Side-chain replacements in a minibinder against inorganic diphosphatase

A tyrosine on a strand near the C-terminus marked this site on an inorganic diphosphatase from Bacilli, flanked by aliphatic residues, a tryptophan and several loops. The starting binder, a helical protein of 90 residues, faced it with its first two helices. All structures and binding outcomes here came from prediction, not measurement.

Target: MSRLINVTIDRPIGYKNEQGTVYPINYGHVKNIIAGDGEEQDAYVISNTVNGPIESFEGVLIAIVKRHDDNETKWIISAPGETYTTEELSDKVHFIEQYFDTSIYLVD

Starting binder: QSSSLSSEENRRMLIKLLAEQVENNIEDWRRKSGDEEIVREAAENLIYNIARVLFPDDEEKAERFEERIERLVESGRFDELLKALKRALQ

Folding the sequences together gives this model.
């Protein structure tokens, strides 16, 4: 019935990319689900149950971030029962999505 | 800028994005048909999300849709699966 999605973390909280951006949330991918670029589906983990870096997370899809600049989407995975507004999610991913023209679509 | 979408527009866009993702993944599943466990797991994850979007207020209808699609995946009937998803997404 409720199937949890497993996210493998590639960039944990504290990760610094080549541009010097420090990730304030965990980011990774969902194995064996292909995104539009042919690679595995990227995902942010946003949850009140997570306060630090992790290696994996099991949760539910709560939103999709669509980058209009290219053919790329990011899933947002959270713990079951957590709800967020578009504005809250936008703020949490702003650290990097500010550089792209994006829309966030909530899964009820 | 992005916070003003109506509930109907939001749902329509989710359906479109998930439908496109299913189509891309069906081609990948056909290519990887020898890895049945991997294909089944990926299909079930996508199917669950689509069913919730299609039938947000009718859990029984969502479950029946999921079961139908799961049977098609298990039998490797991906052409029928794509047709069923496209029809449901009209």
């Amino acid at each position: 019935m409720s199937r949890l999605i497993n996210v493998t973390i590639d960039r944990p909280i504290g990760y610094k990319n080549e541009q010097g951006t420090v990730y304030p949330i965990n980011y990774g991918h969902v194995k064996n689900i292909i995104a539009g670029d042919g690679e595995e589906q990227d995902a942010y983990v946003i949850s009140n149950t997570v306060n630090g870096p992790i290696e994996s997370f099991e949760g539910v899809l709560i939103a999709i971030v669509k980058r209009h600049d290219d053919n790329e989407t990011k899933w947002i995975i959270s713990a079951p029962g957590e709800t967020y507004t578009t504005e809250e999610l936008s703020d949490k991913v702003h650290f990097i999505e500010q550089y792209f023209d994006t829309s966030i679509y909530l899964v009820d | 800028q992005s916070s003003s979408l109506s509930s109907e527009e939001n749902r329509r866009m989710l359906i479109k994005l998930l439908a496109e993702q299913v189509e891309n993944n069906i081609e990948d599943w056909r290519r990887k048909s020898g890895d049945e466990e991997i294909v089944r797991e990926a299909a079930e994850n996508l199917i669950y999300n689509i069913a919730r979007v299609l039938f947000p207020d009718d859990e029984e209808k969502a479950e029946r849709f999921e079961e139908r699609i799961e049977r098609l995946v298990e039998s490797g009937r991906f052409d029928e699966l794509l047709k069923a998803l496209k029809r449901a997404l009209q």

Each mutant was built on and compared with the reference, the best design up to that point. Replacements always refer to the binder.

Mutant 1. Predicted binding after p.Met13His and p.Glu63Arg deteriorated sharply. In helix 1, His13 still lay against target Tyr105, as methionine had, while position 63 in helix 3 gave up only a faint touch on target Met1. Binder Asn45 also left target Arg3, but these small changes hardly explained the drop.

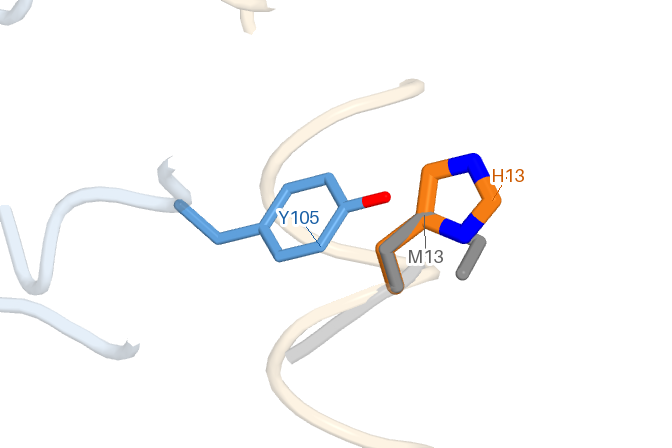
Position 13 in p.Met13His beside target Tyr105, with the old side chain gray, the new one orange and target residues blue. Dashes in these pictures mark polar contacts in a single prediction; the description keeps to bonds found in a majority of the models.

Mutant 2. The variant carrying p.Glu44Lys, p.Tyr48Leu and p.Glu59Leu was predicted to be an impaired binder. In helix 2, Glu44 had formed a salt bridge with target Arg3, and Tyr48 had rested on target Met1 and Ser2. Neither new residue held a contact, plausibly because lysine repels arginine and leucine has less reach. Position 59 stayed off the interface.

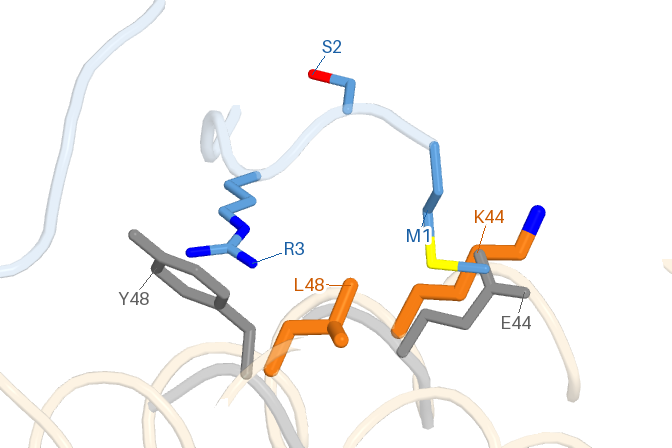
p.Tyr48Leu and p.Glu44Lys with target Met1, Ser2 and Arg3.

Mutant 3. For p.Leu17Ala with p.Asn25Ser, the model indicated greatly impaired binding. Both shortened helix 1 side chains. Ala17 kept target Tyr105 but no longer reached target Lys66, and Ser25 lost the asparagine's packing and backbone hydrogen bond at target Ile34. The binder shifted, gaining a salt bridge to target Lys66 while losing the one to Arg3.

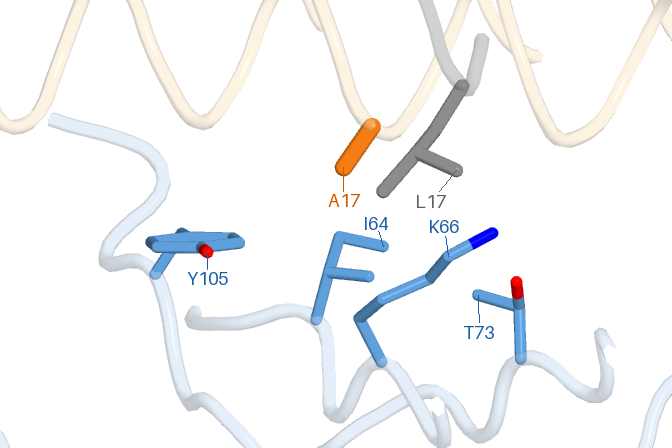
p.Leu17Ala with target Ile64, Lys66, Thr73 and Tyr105.

Mutant 4. With p.Ser2Ala, p.Asn25Ser and p.Lys32Arg, the computed verdict was much worse binding. Positions 2 and 32 lost only marginal contacts. Ser25 again failed to hydrogen-bond to target Ile34 and merely grazed it, suggesting that serine was too small here, although it was never tested alone.

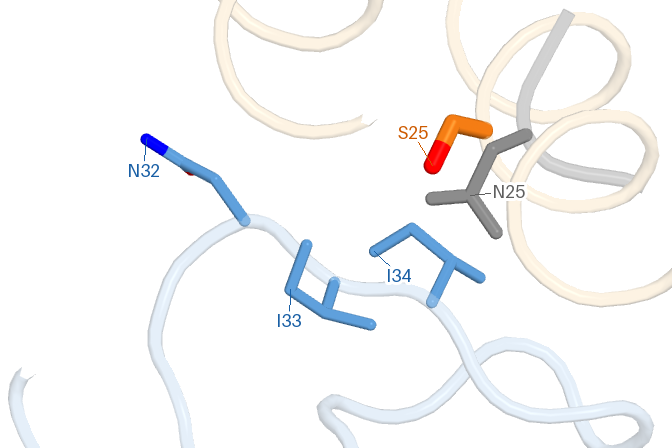
p.Asn25Ser with target Asn32, Ile33 and Ile34.

Mutant 5. I'd call p.Asn10Phe with p.Leu17Met a heavy loser for predicted binding. In helix 1, Asn10 had leaned on target Tyr105 and hydrogen-bonded to the backbone of target Leu106, a bond that a phenyl ring cannot make. The mutant could not be placed reliably, so the new contacts of both residues remained unknown.

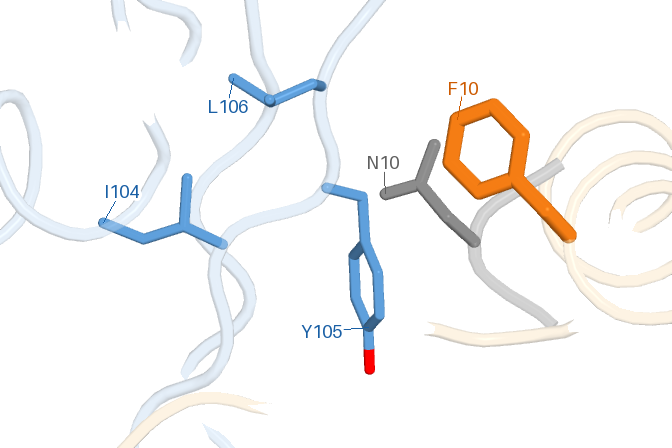
p.Asn10Phe, laid onto the reference pose, with target Ile104, Tyr105 and Leu106.

Mutant 6. After p.Asn10Leu and p.Glu44Arg, modelled binding fell steeply. Again no trustworthy arrangement emerged. Leucine resembles asparagine in size but lacks its amide, and arginine put a positive charge where Glu44 had paired with target Arg3. Either could have been responsible.

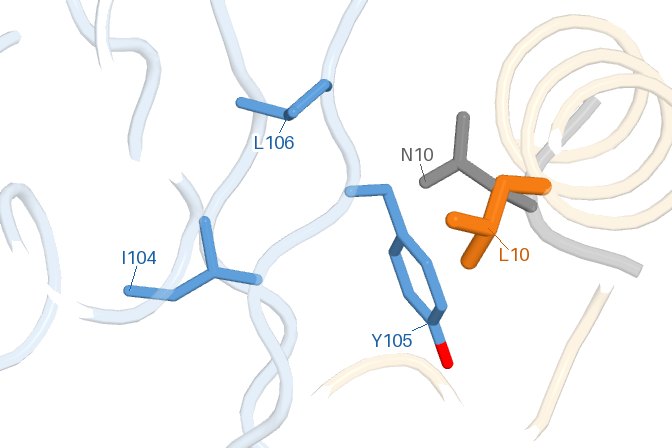
p.Asn10Leu with target Ile104, Tyr105 and Leu106.

Mutant 7. The p.Leu14Lys and p.Asn24Ser variant came out as a severely impaired binder in the prediction. Leu14 in helix 1 had nestled among target Ile64, Tyr105 and Val107. Lys14 kept only the tyrosine of these and bonded to the target Leu106 backbone, which binder Asn10 released. Position 24 stayed marginal, so a charge in a hydrophobic patch seemed the likelier cause.

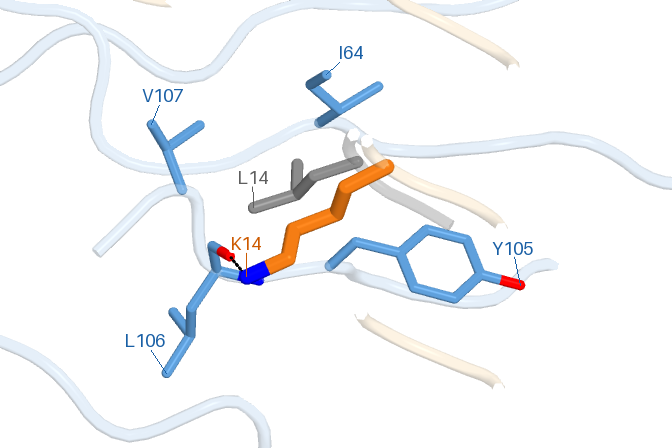
p.Leu14Lys with target Ile64, Tyr105, Leu106 and Val107.

Mutant 8. Model output for p.Leu17Trp with p.Glu44Tyr showed far weaker binding. Trp17 left target Tyr105 and only brushed target Lys66 and Thr73, perhaps being too bulky for the leucine's place. Tyr44 lay against target Arg3 but could not form a salt bridge. Helix 2 gained hydrogen bonds, while binder Leu18 lost target Ile64.

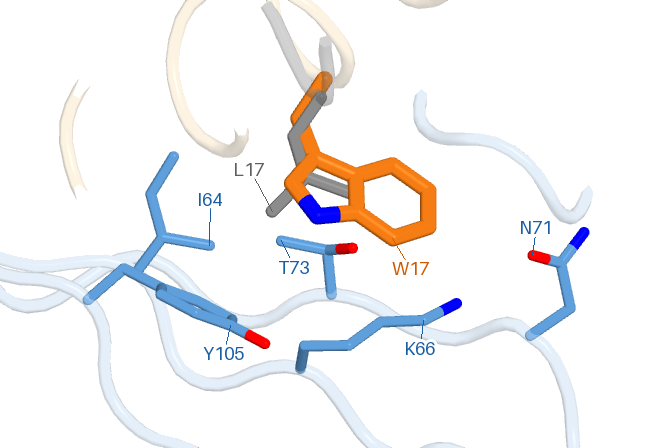
p.Leu17Trp with target Ile64, Lys66, Asn71, Thr73 and Tyr105.

Mutant 9. Under p.Leu14Val, p.Ile38Met and p.Glu59Leu, predicted binding held about steady. Val14 lost target Ile64 but kept Tyr105 and Val107, so a smaller hydrophobic residue appeared tolerable. In helix 2, Met38 met target Asn32 as isoleucine had, and position 59 again had no stable contact. The starting binder remained the reference.

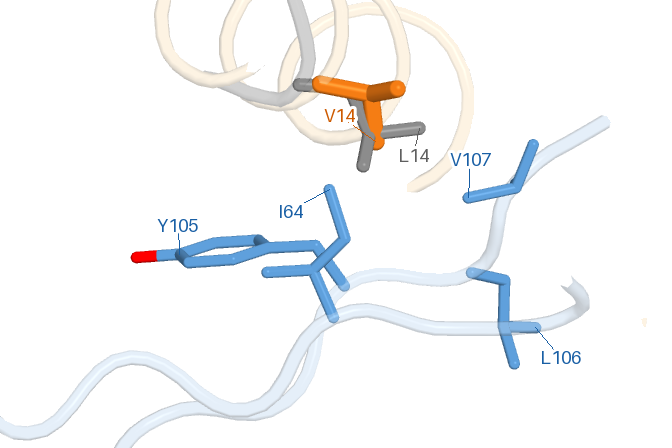
p.Leu14Val with target Ile64, Tyr105, Leu106 and Val107.

Mutant 10. I'd rate p.Ser3Tyr, p.Gln21Thr and p.Glu41Leu a substantial loss for computed binding. Gln21 in helix 1 had hydrogen-bonded to the target's Ile34 backbone, Gln41 and Trp75. Thr21 only skimmed them, probably lacking the reach and the amide. Binder Tyr3 and Leu41 added just faint contacts where there had been no steady ones.

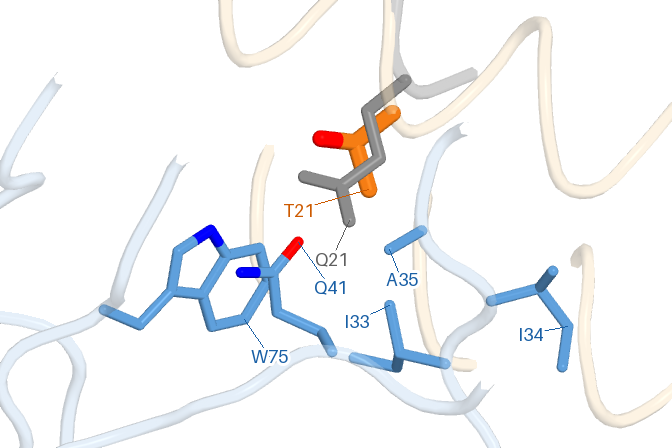
p.Gln21Thr with target Ile33, Ile34, Ala35, Gln41 and Trp75.

Mutant 11. Expected binding after p.Asp28Gly, p.Leu46Val and p.Glu59Arg deteriorated. Gly28 gave up the aspartate's contact with target Ile34, and glycine may also have loosened helix 1. In helix 2, Val46 retained target Ile33 and Trp75, though binder Gln21 lost its bond to that tryptophan. Position 59 remained uninvolved.

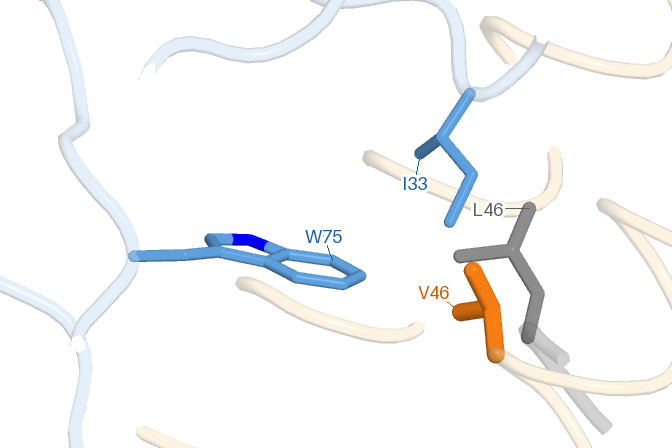
p.Leu46Val with target Ile33 and Trp75.

Mutant 12. The variant with p.Leu14Glu and p.Leu18Phe was a much poorer binder in the model. Both leucines had touched target Ile64, and without them no dependable pose was found. A charge at position 14 may again have suited the hydrophobic patch badly, or the larger ring at 18 may have crowded it.

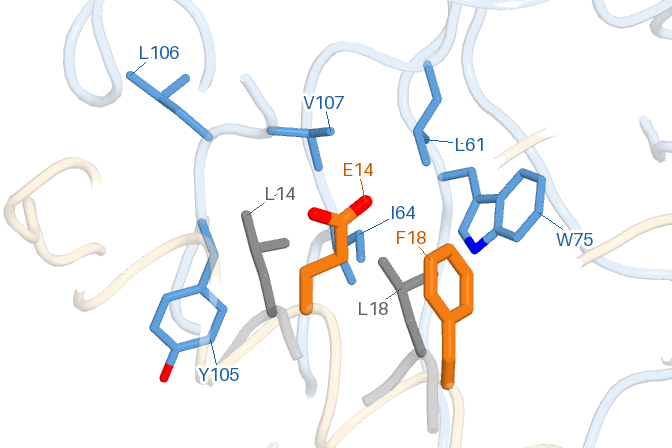
p.Leu14Glu and p.Leu18Phe with target Leu61, Ile64, Trp75, Tyr105, Leu106 and Val107.

Mutant 13. For p.Ser2Ala, p.Gln21Asn and p.Asn25Thr, the model indicated greatly improved binding. Asn21 kept the bonds to the target's Ile34 backbone and Gln41, exchanging Trp75 for packing on Ile33. Thr25, unlike serine, preserved both the bond and the packing at target Ile34, perhaps helped by its methyl group. Ala2 stayed peripheral. Binder Leu18 now reached target Leu61 and Trp75, and binder Asn24 met target Ile34, suggesting that shorter side chains let helix 1 settle closer. No replacement could be credited alone, and all three entered the new reference.

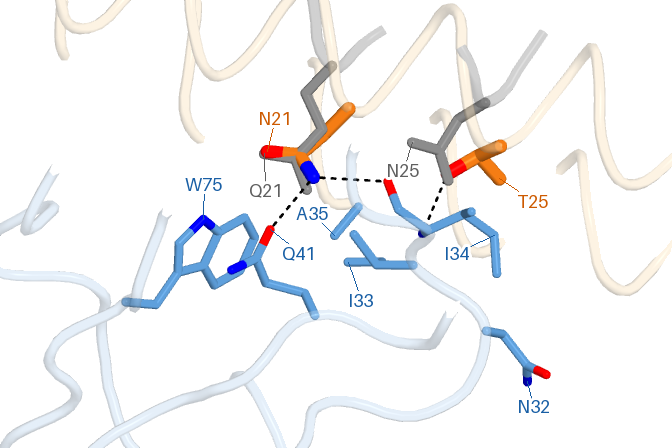
p.Gln21Asn and p.Asn25Thr with target Asn32, Ile33, Ile34, Ala35, Gln41 and Trp75.

Mutant 14. With p.Ala42Leu and p.Asn45Asp, the predicted verdict was far worse binding. In helix 2, Leu42 lost the alanine's contact with target Asn32, as did binder Ile38. Asn45 had hydrogen-bonded to the target Leu4 backbone in the new reference. Asp45 instead paired with target Arg3 while binder Glu44 let go, so one salt bridge merely displaced another.

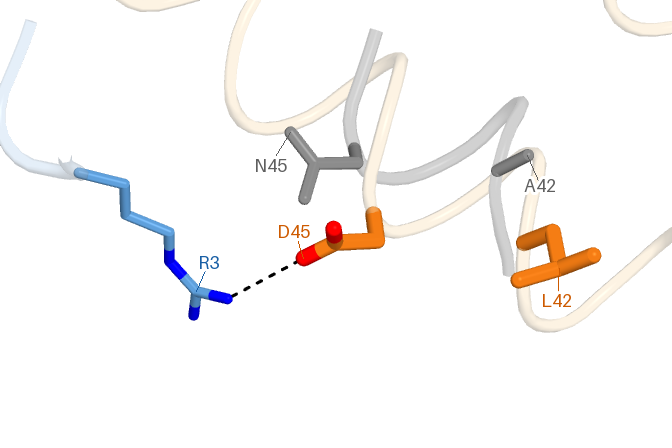
p.Asn45Asp and p.Ala42Leu with target Arg3, the old binder laid onto the new pose.

Mutant 15. I'd count p.Asn45His, p.Tyr48Arg and p.Glu66Ser a major setback for modelled binding. Asn45 had bonded to target Leu4, Tyr48 had engaged target Ser2 and Arg3, and Glu66 in helix 3 had brushed that arginine. The mutant's placement was too uncertain to read, but added positive charge near target Arg3 was one plausible cause.

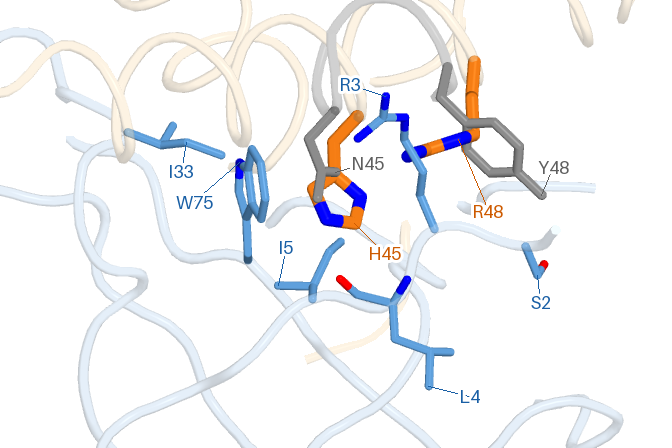
p.Asn45His and p.Tyr48Arg, laid onto the reference pose, with target Ser2, Arg3, Leu4, Ile5, Ile33 and Trp75.

Mutant 16. Predicted binding after p.Gln1Asn and p.Asn45Gln improved. Gln45 traded the bond to the target Leu4 backbone for packing on target Ile5 and Ile33, which its extra methylene probably brought within reach. Position 1 had no stable contact before or after, making position 45 the likelier contributor. Both replacements were kept.

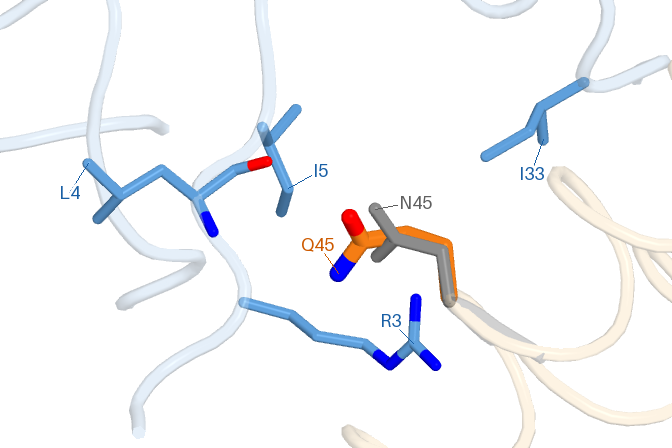
p.Asn45Gln with target Arg3, Leu4, Ile5 and Ile33.

Mutant 16 was the best design overall, with a confidently modelled interface and far better predicted binding than the start. It carried p.Gln1Asn, p.Ser2Ala, p.Gln21Asn, p.Asn25Thr and p.Asn45Gln.

Final binder: NASSLSSEENRRMLIKLLAENVENTIEDWRRKSGDEEIVREAAEQLIYNIARVLFPDDEEKAERFEERIERLVESGRFDELLKALKRALQ

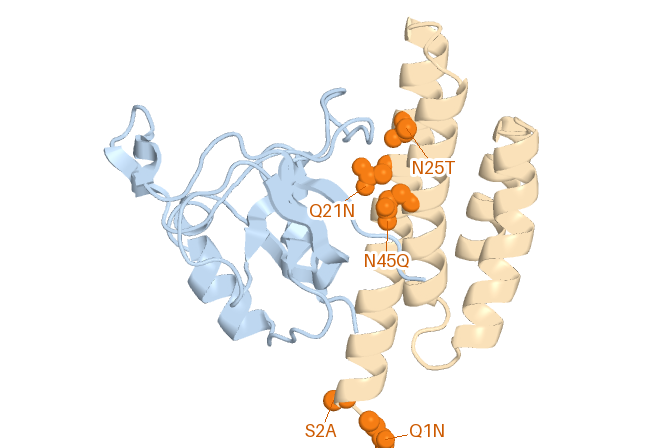
The final complex, with the target pale blue, the binder pale orange and side chains differing from the start as orange spheres.

The predictions favored a helix 1 with leucines at 14, 17 and 18 covering the target's Leu61, Ile64, Trp75, Tyr105 and Val107, and Met13 beside the tyrosine. Valine appeared tolerable at 14. Exposed target backbone called for compact polar partners: binder Asn10 for Leu106, and binder Asn21 and Thr25 for Ile34. In helix 2, they favored Ala42 against target Asn32, Gln45 and Leu46 against target Ile33, and Tyr48 at the target's N-terminus. Binder Glu44, joined in the final model by Glu66 and Glu70, paired with target Arg3.

Since replacements always came in combination, the warnings were inferences. The predictions disfavored hydrophobic residues at 10, charges at 14, very small or bulky residues at 17, threonine at 21, serine at 25, aspartate or histidine at 45, and positive charge facing target Arg3.